# Editing a nanobody against a helix-turn-helix transcriptional regulator

The target is a helix-turn-helix transcriptional regulator, or possibly one domain of it: MLDFWLNVKERLDDNDISQKELAAAINESYNTLQSWITKDRLPNAEQAVNIARVLKTSVEYLVTKKDLNFKKDNSRTIALLEQAIESLR

The starting nanobody, numbered sequentially rather than by an antibody scheme: EVQLVESGGGLVQTGDSLRLSCAASGSDSSLPRVAWFRQAPGKQRELVARVRHNGRLEYADFAKVRFTISRDTAKQTVYLQMSSLRPEDTAVYYCAVKRLYDYYWGQGTQVTVSS

Co-folded model of the target and the binder:
């Protein structure tokens, strides 16, 4: 199974949200969402953004499991945040 | 939209059993995401039992042995069977339905357990 769907399933479980609820929230039928998952098919870009928004995360996180907690890929973001903090002093 | 009405609360003695009911009405169908919470005076509302997103039943530690959540889909009714009641079970018991991130609450039913 693609990491995208594994990460979607993990986030649904963490937030106690069902796949039926997710499907309704992104304006898709449950059967359509089930078909994507069972056939291991990535959603298109718009659908991926909609899923990420409902789950309060990013498409990047769902695809890579990379988030603000994983260091190396966040180094530029951390630097920008540190710079912003310094500018407030 | 769903409306929830709890019933079956009352005054009972230590060791007694009591069955709470939660009737659902409105445009929604069955209640797959139902939960029971309780709130004792001066305490935060706490989970008693719920139906997880995957259909599994989850109970708080204090409820695992003594309480059972169940439902009658034909009647759109959810039950909380409570046995071996203790004074510390005294609380307002709430039925709730979870949708995405939010809970929708009933008005609650008072359960009072005398020693």
């Amino acid at each position: 199974m693609l990491d995208f769907w594994l990460n979607v399933k993990e986030r649904l479980d963490d937030n106690d949200i069902s796949q039926k609820e997710l499907a309704a929230a992104i304006n898709e039928s449950y059967n359509t969402l089930q078909s994507w998952i069972t056939k291991d098919r990535l959603p298109n870009a718009e659908q991926a953004v909609n899923i990420a928004r409902v789950l309060k995360t990013s498409v990047e996180y769902l695809v890579t499991k990379k988030d603000l907690n994983f260091k190396k890929d966040n180094s530029r973001t951390i630097a920008l945040l540190e710079q912003a903090i310094e500018s407030l002093r | 939209e769903v409306q929830l009405v709890e019933s079956g609360g009352g005054l009972v003695q230590t060791g007694d059993s009591l069955r709470l009911s939660c009737a659902a009405s409105g445009s929604d169908s069955s209640l797959p995401r139902v939960a029971w919470f309780r709130q004792a005076p001066g305490k935060q509302r706490e989970l008693v039992a719920r139906v997880r997103h995957n259909g599994r039943l989850e109970y708080a530690d204090f409820a695992k042995v003594r309480f059972t959540i169940s439902r009658d889909t034909a009647k759109q009714t959810v039950y909380l069977q409570m046995s071996s009641l203790r004074p510390e079970d005294t609380a307002v018991y709430y039925c709730a339905v979870k949708r995405l991130y939010d809970y929708y609450w009933g008005q609650g039913t008072q359960v009072t357990v005398s020693s």

All structures and binding effects here are computed rather than measured, and they may be mistaken.

## 1. What happens when CDR2 and CDR3 change together?

The first step combines Arg52Lys, His53Ile and Tyr101Asp. The binder's Arg52 forms salt bridges with target Asp13 and Asp16, His53 hydrogen-bonds to both, and Tyr101 lies against target Asn15, Ile17 and Lys56.

Predicted binding is far weaker, so the starting nanobody remains the working design. The variant has no reliable placement on the target, and no single edit can be blamed.

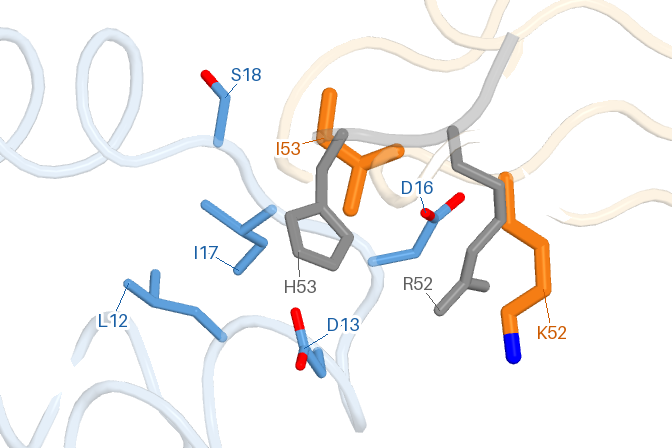
His53Ile and Arg52Lys near Asp13 and Asp16, with old side chains gray, new ones orange and target residues blue. In every panel, a dashed line is a polar contact in that particular model; the text follows the consensus of the predictions, so the two can differ.

## 2. How do aspartate at 53 and valine at 100 fare?

His53Asp replaces a ring touching target Asp13 and Asp16 through Ser18. Leu100Val shortens a side chain resting on target Ile17, Glu21 and Ala25.

The pair is predicted to impair binding severely and is dropped. The binding position becomes uncertain, perhaps because the new aspartate repels the target's aspartates or valine reaches less surface.

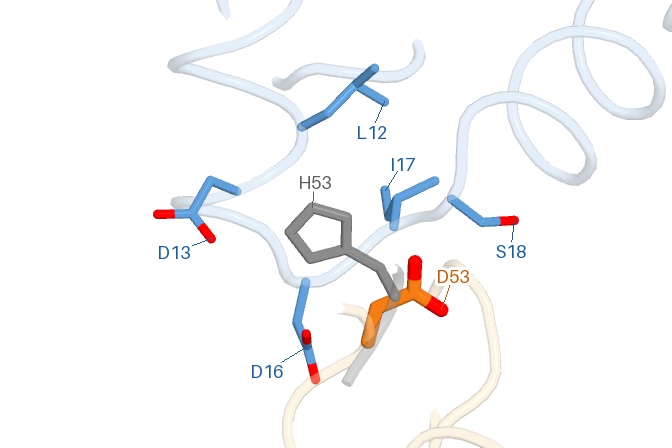
His53Asp beside target Asp13, Asp16, Ile17 and Ser18.

## 3. What if the charges around target Asp16 change?

Arg33Ser and Lys98Arg accompany Leu100Val. In CDR1, Arg33 forms salt bridges with target Asp16 and Glu21. Lys98 hydrogen-bonds to the target backbone at Asn15 and Asp16, while Leu100 covers Ile17.

The modelled interface deteriorates sharply, leaving no dependable arrangement, and the edits are discarded. Losing a positive charge beside acidic residues could contribute, though the other edits may matter too.

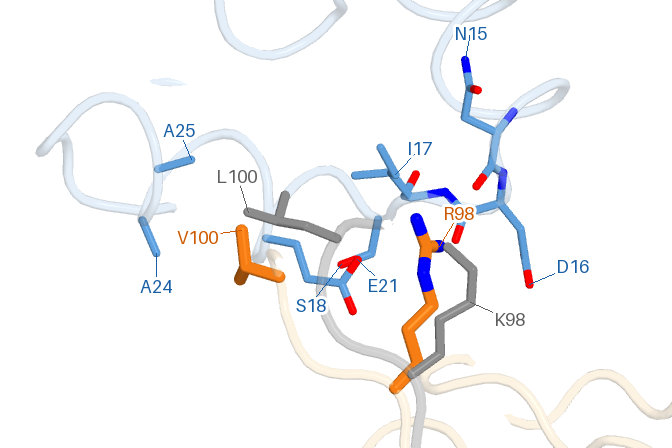
Lys98Arg and Leu100Val laid onto the earlier pose, near target Asp16, Ile17 and Glu21.

## 4. Does the hydroxyl of Tyr101 matter?

Tyr101Phe removes the hydroxyl from a residue that hydrogen-bonds to the backbone of target Val54.

Predicted binding is about the same, so tyrosine stays. The hydrogen bond disappears and Arg33 fits less closely against target Asp16, but Phe101 reaches target Leu55 and Leu100 reaches Val54. Added nonpolar contact may offset the losses.

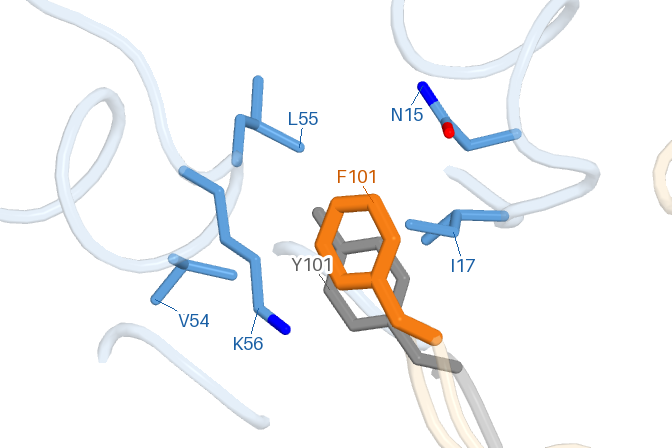
Tyr101Phe among target Asn15, Ile17, Val54, Leu55 and Lys56.

## 5. How does a positive charge at 100 fare?

Leu100Lys puts an amine where leucine meets target Ile17, Glu21 and Ala25.

This edit is predicted to destabilize the complex greatly and is set aside. No convincing binding position emerges. Despite nearby Glu21, the patch probably prefers a nonpolar partner, since burying a charge is costly.

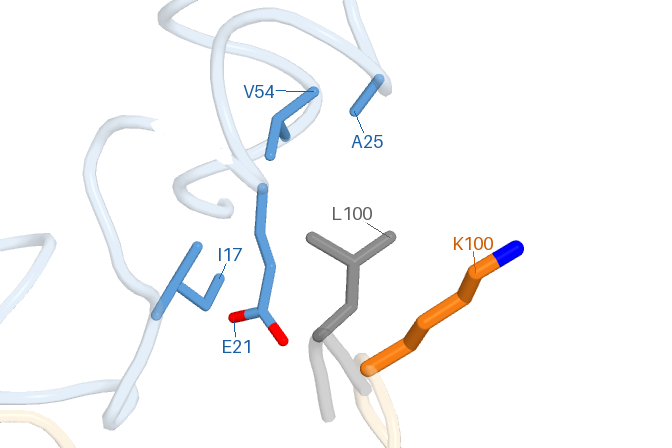
Leu100Lys near target Ile17, Glu21, Ala25 and Val54.

## 6. What does a larger ring do at 101?

Tyr101Trp enlarges the ring that touches target Asn15, Ile17 and Lys56 and bonds to the Val54 backbone.

The edit is predicted to improve binding and joins the working design. Tryptophan keeps those contacts and adds target Leu55. With its broad face and ring NH, it seems to combine phenylalanine's coverage with tyrosine's hydrogen bonding.

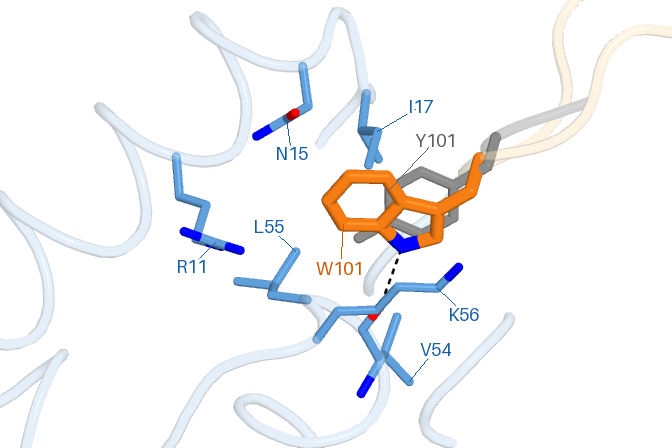
Tyr101Trp among target Asn15, Ile17, Val54, Leu55 and Lys56.

## 7. What about lysine at 33 with phenylalanine at 100?

This step pairs Arg33Lys with Leu100Phe. Arg33 bridges target Asp16 and Glu21, and Leu100 at this point touches Glu21 and Ala25.

Predicted binding is stronger, and both edits carry forward. Phe100 additionally covers target Ile17 and Val54 and hydrogen-bonds to Glu21 through its own backbone. Lys33 keeps the Glu21 salt bridge, but both it and Arg50 lose theirs to Asp16, and His53 leaves Asp13. Wider nonpolar coverage may outweigh these losses, although neither edit is tested alone.

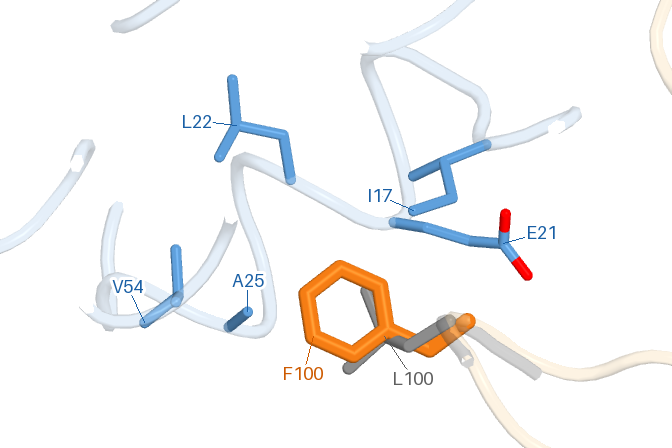
Leu100Phe beside target Ile17, Glu21, Ala25 and Val54.

## 8. How do two CDR1 edits combine with tyrosine at 53?

Ser30Asn and Pro32Asp alter residues with no steady target contact. His53Tyr changes a ring lying along target Asp16, Ile17 and Ser18.

Together they are predicted to boost binding, and the working design takes all three. Tyr53 touches and hydrogen-bonds to target Asp13, while Arg50 regains its Asp16 salt bridge. Tyrosine's reach is a plausible cause, but Asn30 and Asp32, still without steady contacts, could help by shaping their loop.

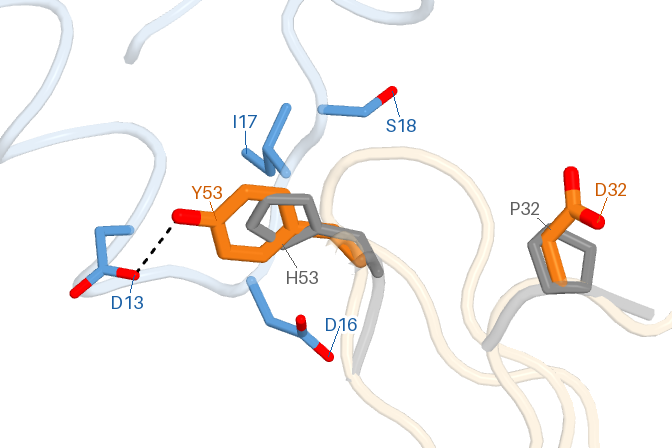
His53Tyr and Pro32Asp, with target Asp13, Asp16, Ile17 and Ser18.

## 9. Can histidine stand in for Arg52?

Arg52His replaces the residue that forms salt bridges with target Asp13 and Asp16 and hydrogen-bonds to the Asp13 backbone.

Predicted binding is much weaker, so arginine stays. His52 hydrogen-bonds to Asp16 but misses Asp13, while Arg50 and Lys98 also lose some of their hold on Asp16. Histidine, shorter and mostly neutral, probably cannot serve both aspartates.

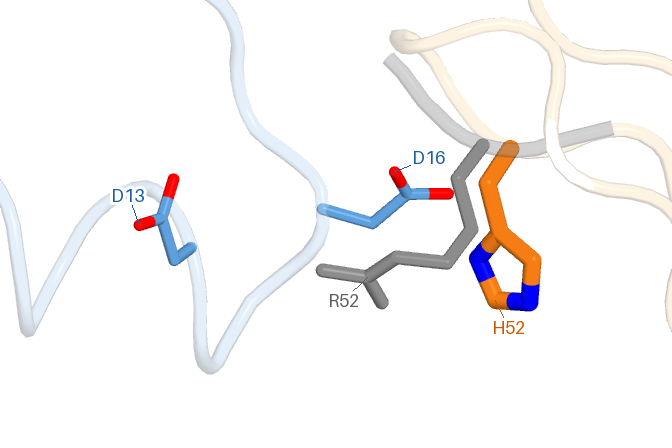
Arg52His beside target Asp13 and Asp16.

## 10. What if the arginine moves from 52 to 53?

Arg52Phe and Tyr53Arg come with Val34Thr. Arg52 and Tyr53 both engage target Asp13 and Asp16, whereas Val34 has no lasting target contact.

The combination is predicted to diminish binding substantially and is not kept. Arg53 forms a salt bridge with Asp13 but leaves Ile17. Phe52 merely rests against Asp16, and Arg50 loses its salt bridge. The placement of the charge appears to matter, though these edits cannot be separated.

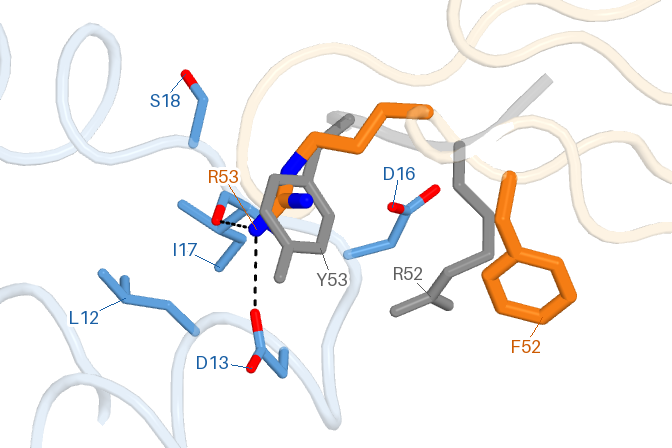
Tyr53Arg and Arg52Phe near target Asp13, Asp16 and Ser18.

## 11. What does a hydroxyl do at 100?

Phe100Tyr adds a polar tip to the ring covering target Ile17, Glu21, Ala25 and Val54.

The modelled interface deteriorates, and phenylalanine is retained. Tyr100 keeps Ala25 and the backbone bond to Glu21 but lifts away from Ile17 and Val54. The hydroxyl likely fits poorly against these nonpolar residues.

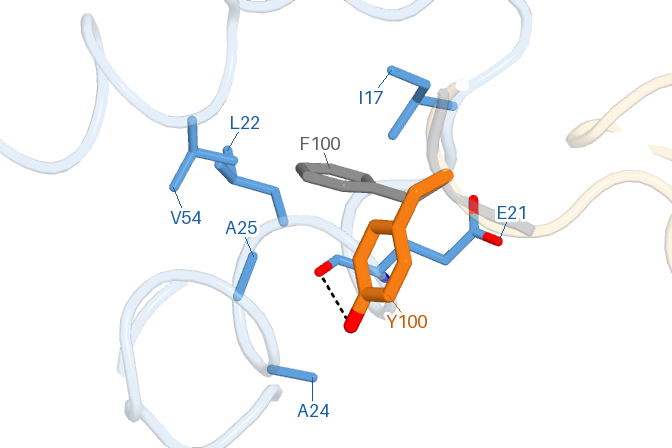
Phe100Tyr near target Ile17, Glu21, Ala25 and Val54.

## 12. How do smaller residues at 53 and 101 fare?

Tyr53His and Trp101Leu shrink the residues that hydrogen-bond to target Asp13 and the Val54 backbone, respectively.

The pair is predicted to impair binding heavily and is dropped. Both bonds vanish, Leu101 misses target Leu55, and Arg50 and Lys98 loosen around Asp16. Histidine was tolerated earlier, which casts suspicion on leucine without isolating it.

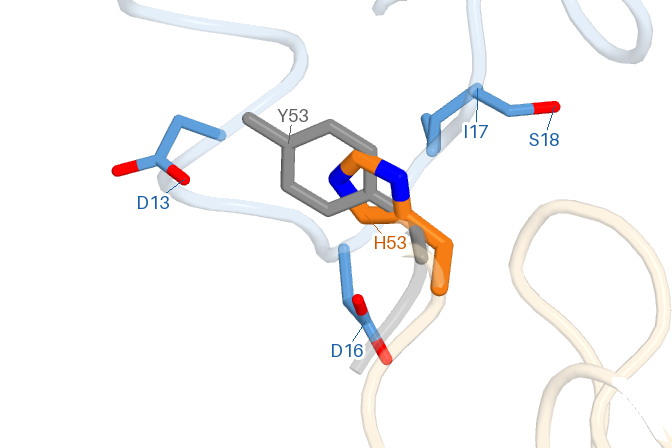
Tyr53His beside target Asp13, Asp16, Ile17 and Ser18.

## 13. What role do Arg50 and Arg99 play?

Arg50Pro removes a salt-bridge partner of target Asp16, and Arg99Leu replaces a residue that only grazes target Glu21.

These edits are predicted to destabilize the complex severely, so both arginines stay. The variant cannot be placed reliably. Lost positive charge may be responsible, or proline may distort the strand leading into the CDR2 loop.

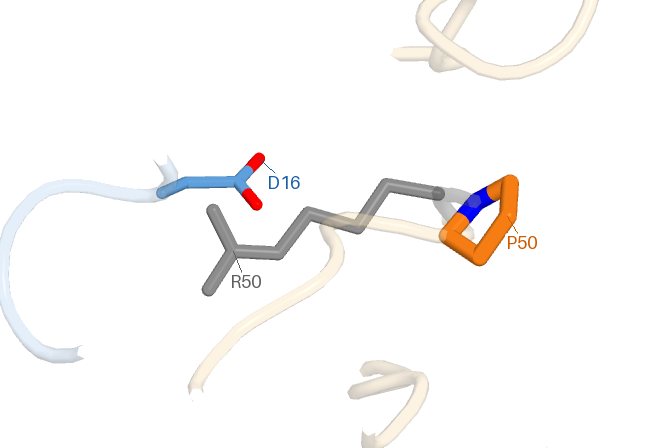
Arg50Pro laid onto the earlier pose, near target Asp16.

## 14. What happens with acidic residues at 52 and 53?

Arg52Glu and Tyr53Asp replace the binder's main partners for target Asp13, both of which also touch Asp16.

Predicted binding is far weaker, and neither edit is adopted. No trustworthy arrangement is found. Repulsion is the likely reason, as the new carboxylates would face the target's own.

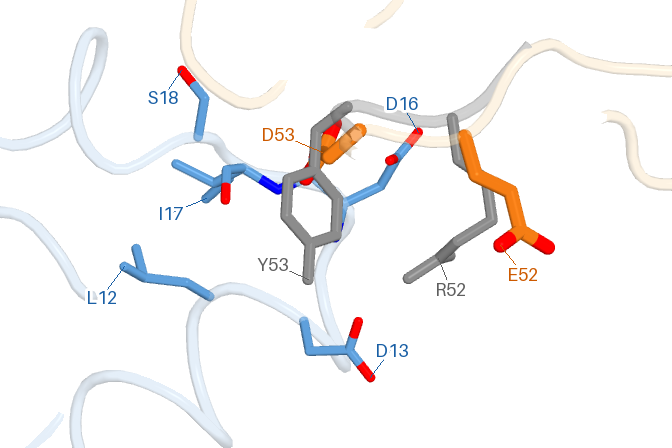
Tyr53Asp and Arg52Glu laid onto the earlier pose, near target Asp13 and Asp16.

## 15. How does tyrosine compare with arginine at 52?

Arg52Tyr exchanges the charged group spanning target Asp13 and Asp16 for a neutral ring with a hydroxyl.

The edit is predicted to diminish binding greatly, so Arg52 remains. Tyr52 only leans on Asp16, Tyr53 lets go of Asp13, and Arg50 loses its salt bridge. As with histidine, the damage spreads, suggesting that Arg52 holds its neighbours in register.

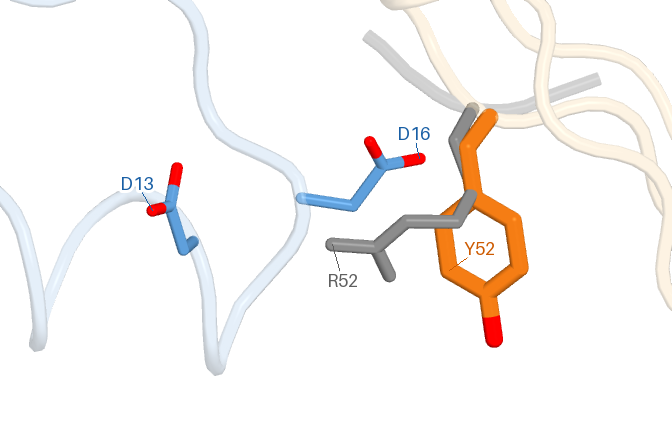
Arg52Tyr beside target Asp13 and Asp16.

## 16. Does the type of ring at 100 matter?

Phe100His places a smaller, polar ring where phenylalanine covers target Ile17, Ala25 and Val54.

The modelled interface deteriorates drastically, and the edit is discarded. The binder has no well-defined position. Together with the lysine and tyrosine results, this suggests that nonpolar character matters more here than simply having a ring.

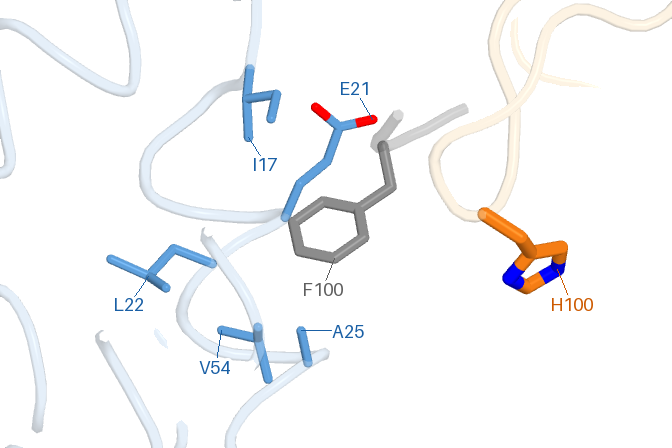
Phe100His laid onto the earlier pose, near target Ile17, Glu21, Ala25 and Val54.

## 17. What does histidine do at the edge of CDR2?

Asn54His changes a binder residue that only brushes target Asp13.

Predicted binding is weaker, so asparagine stays. His54 is just as marginal a contact, yet Tyr53 loses Asp13 and Arg50 loses its Asp16 salt bridge. Its own contacts do not explain this, though a shift in the loop might.

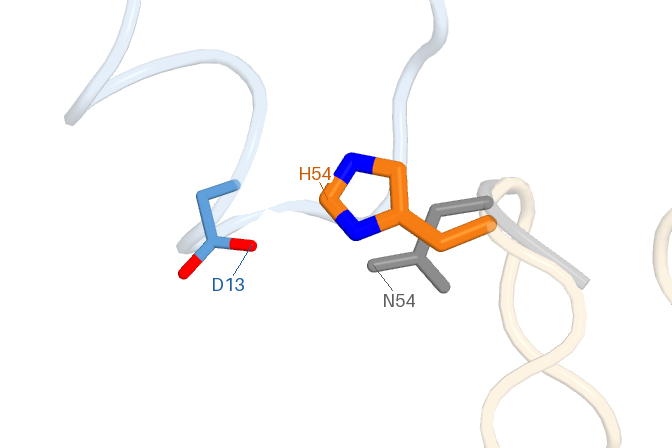
Asn54His near target Asp13.

## What does this target want from a binder?

The best design is the one from step 8, carrying Ser30Asn, Pro32Asp, Arg33Lys, His53Tyr, Leu100Phe and Tyr101Trp. Its modelled interface is confident, and its predicted binding is far stronger than at the start.

The final sequence: EVQLVESGGGLVQTGDSLRLSCAASGSDSNLDKVAWFRQAPGKQRELVARVRYNGRLEYADFAKVRFTISRDTAKQTVYLQMSSLRPEDTAVYYCAVKRFWDYYWGQGTQVTVSS

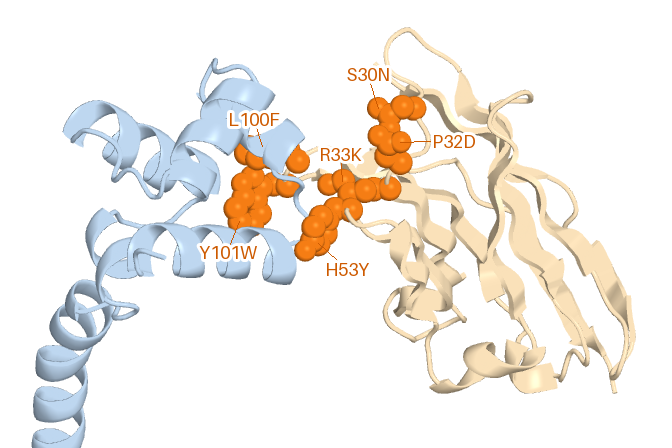
The final complex, with the target pale blue, the binder pale orange and side chains that differ from the start as orange spheres.

The predictions favor positive charge around the target's Asp13, Asp16 and Glu21. The binder's Arg52 spans both aspartates, and every variant replacing it fares far worse. Arg50 pairs with Asp16, Lys33 pairs with Glu21, and Lys98 bonds to the backbone at Asn15 and Asp16. Beside them, Tyr53 supplies a ring that lies along the target's loop and hydrogen-bonds to Asp13.

On the neighbouring, more nonpolar patch, the predictions favor large aromatics with distinct jobs. Position 100 suits phenylalanine, covering target Ile17, Ala25 and Val54. Position 101 suits tryptophan, which reaches Leu55 while hydrogen-bonding to the Val54 backbone.

They disfavor neutral rings at 52, polar or charged side chains at 100, and histidine at 54. Acidic residues in CDR2, proline at 50, and leucine or aspartate at 101 also look best avoided, although these appear only alongside other edits.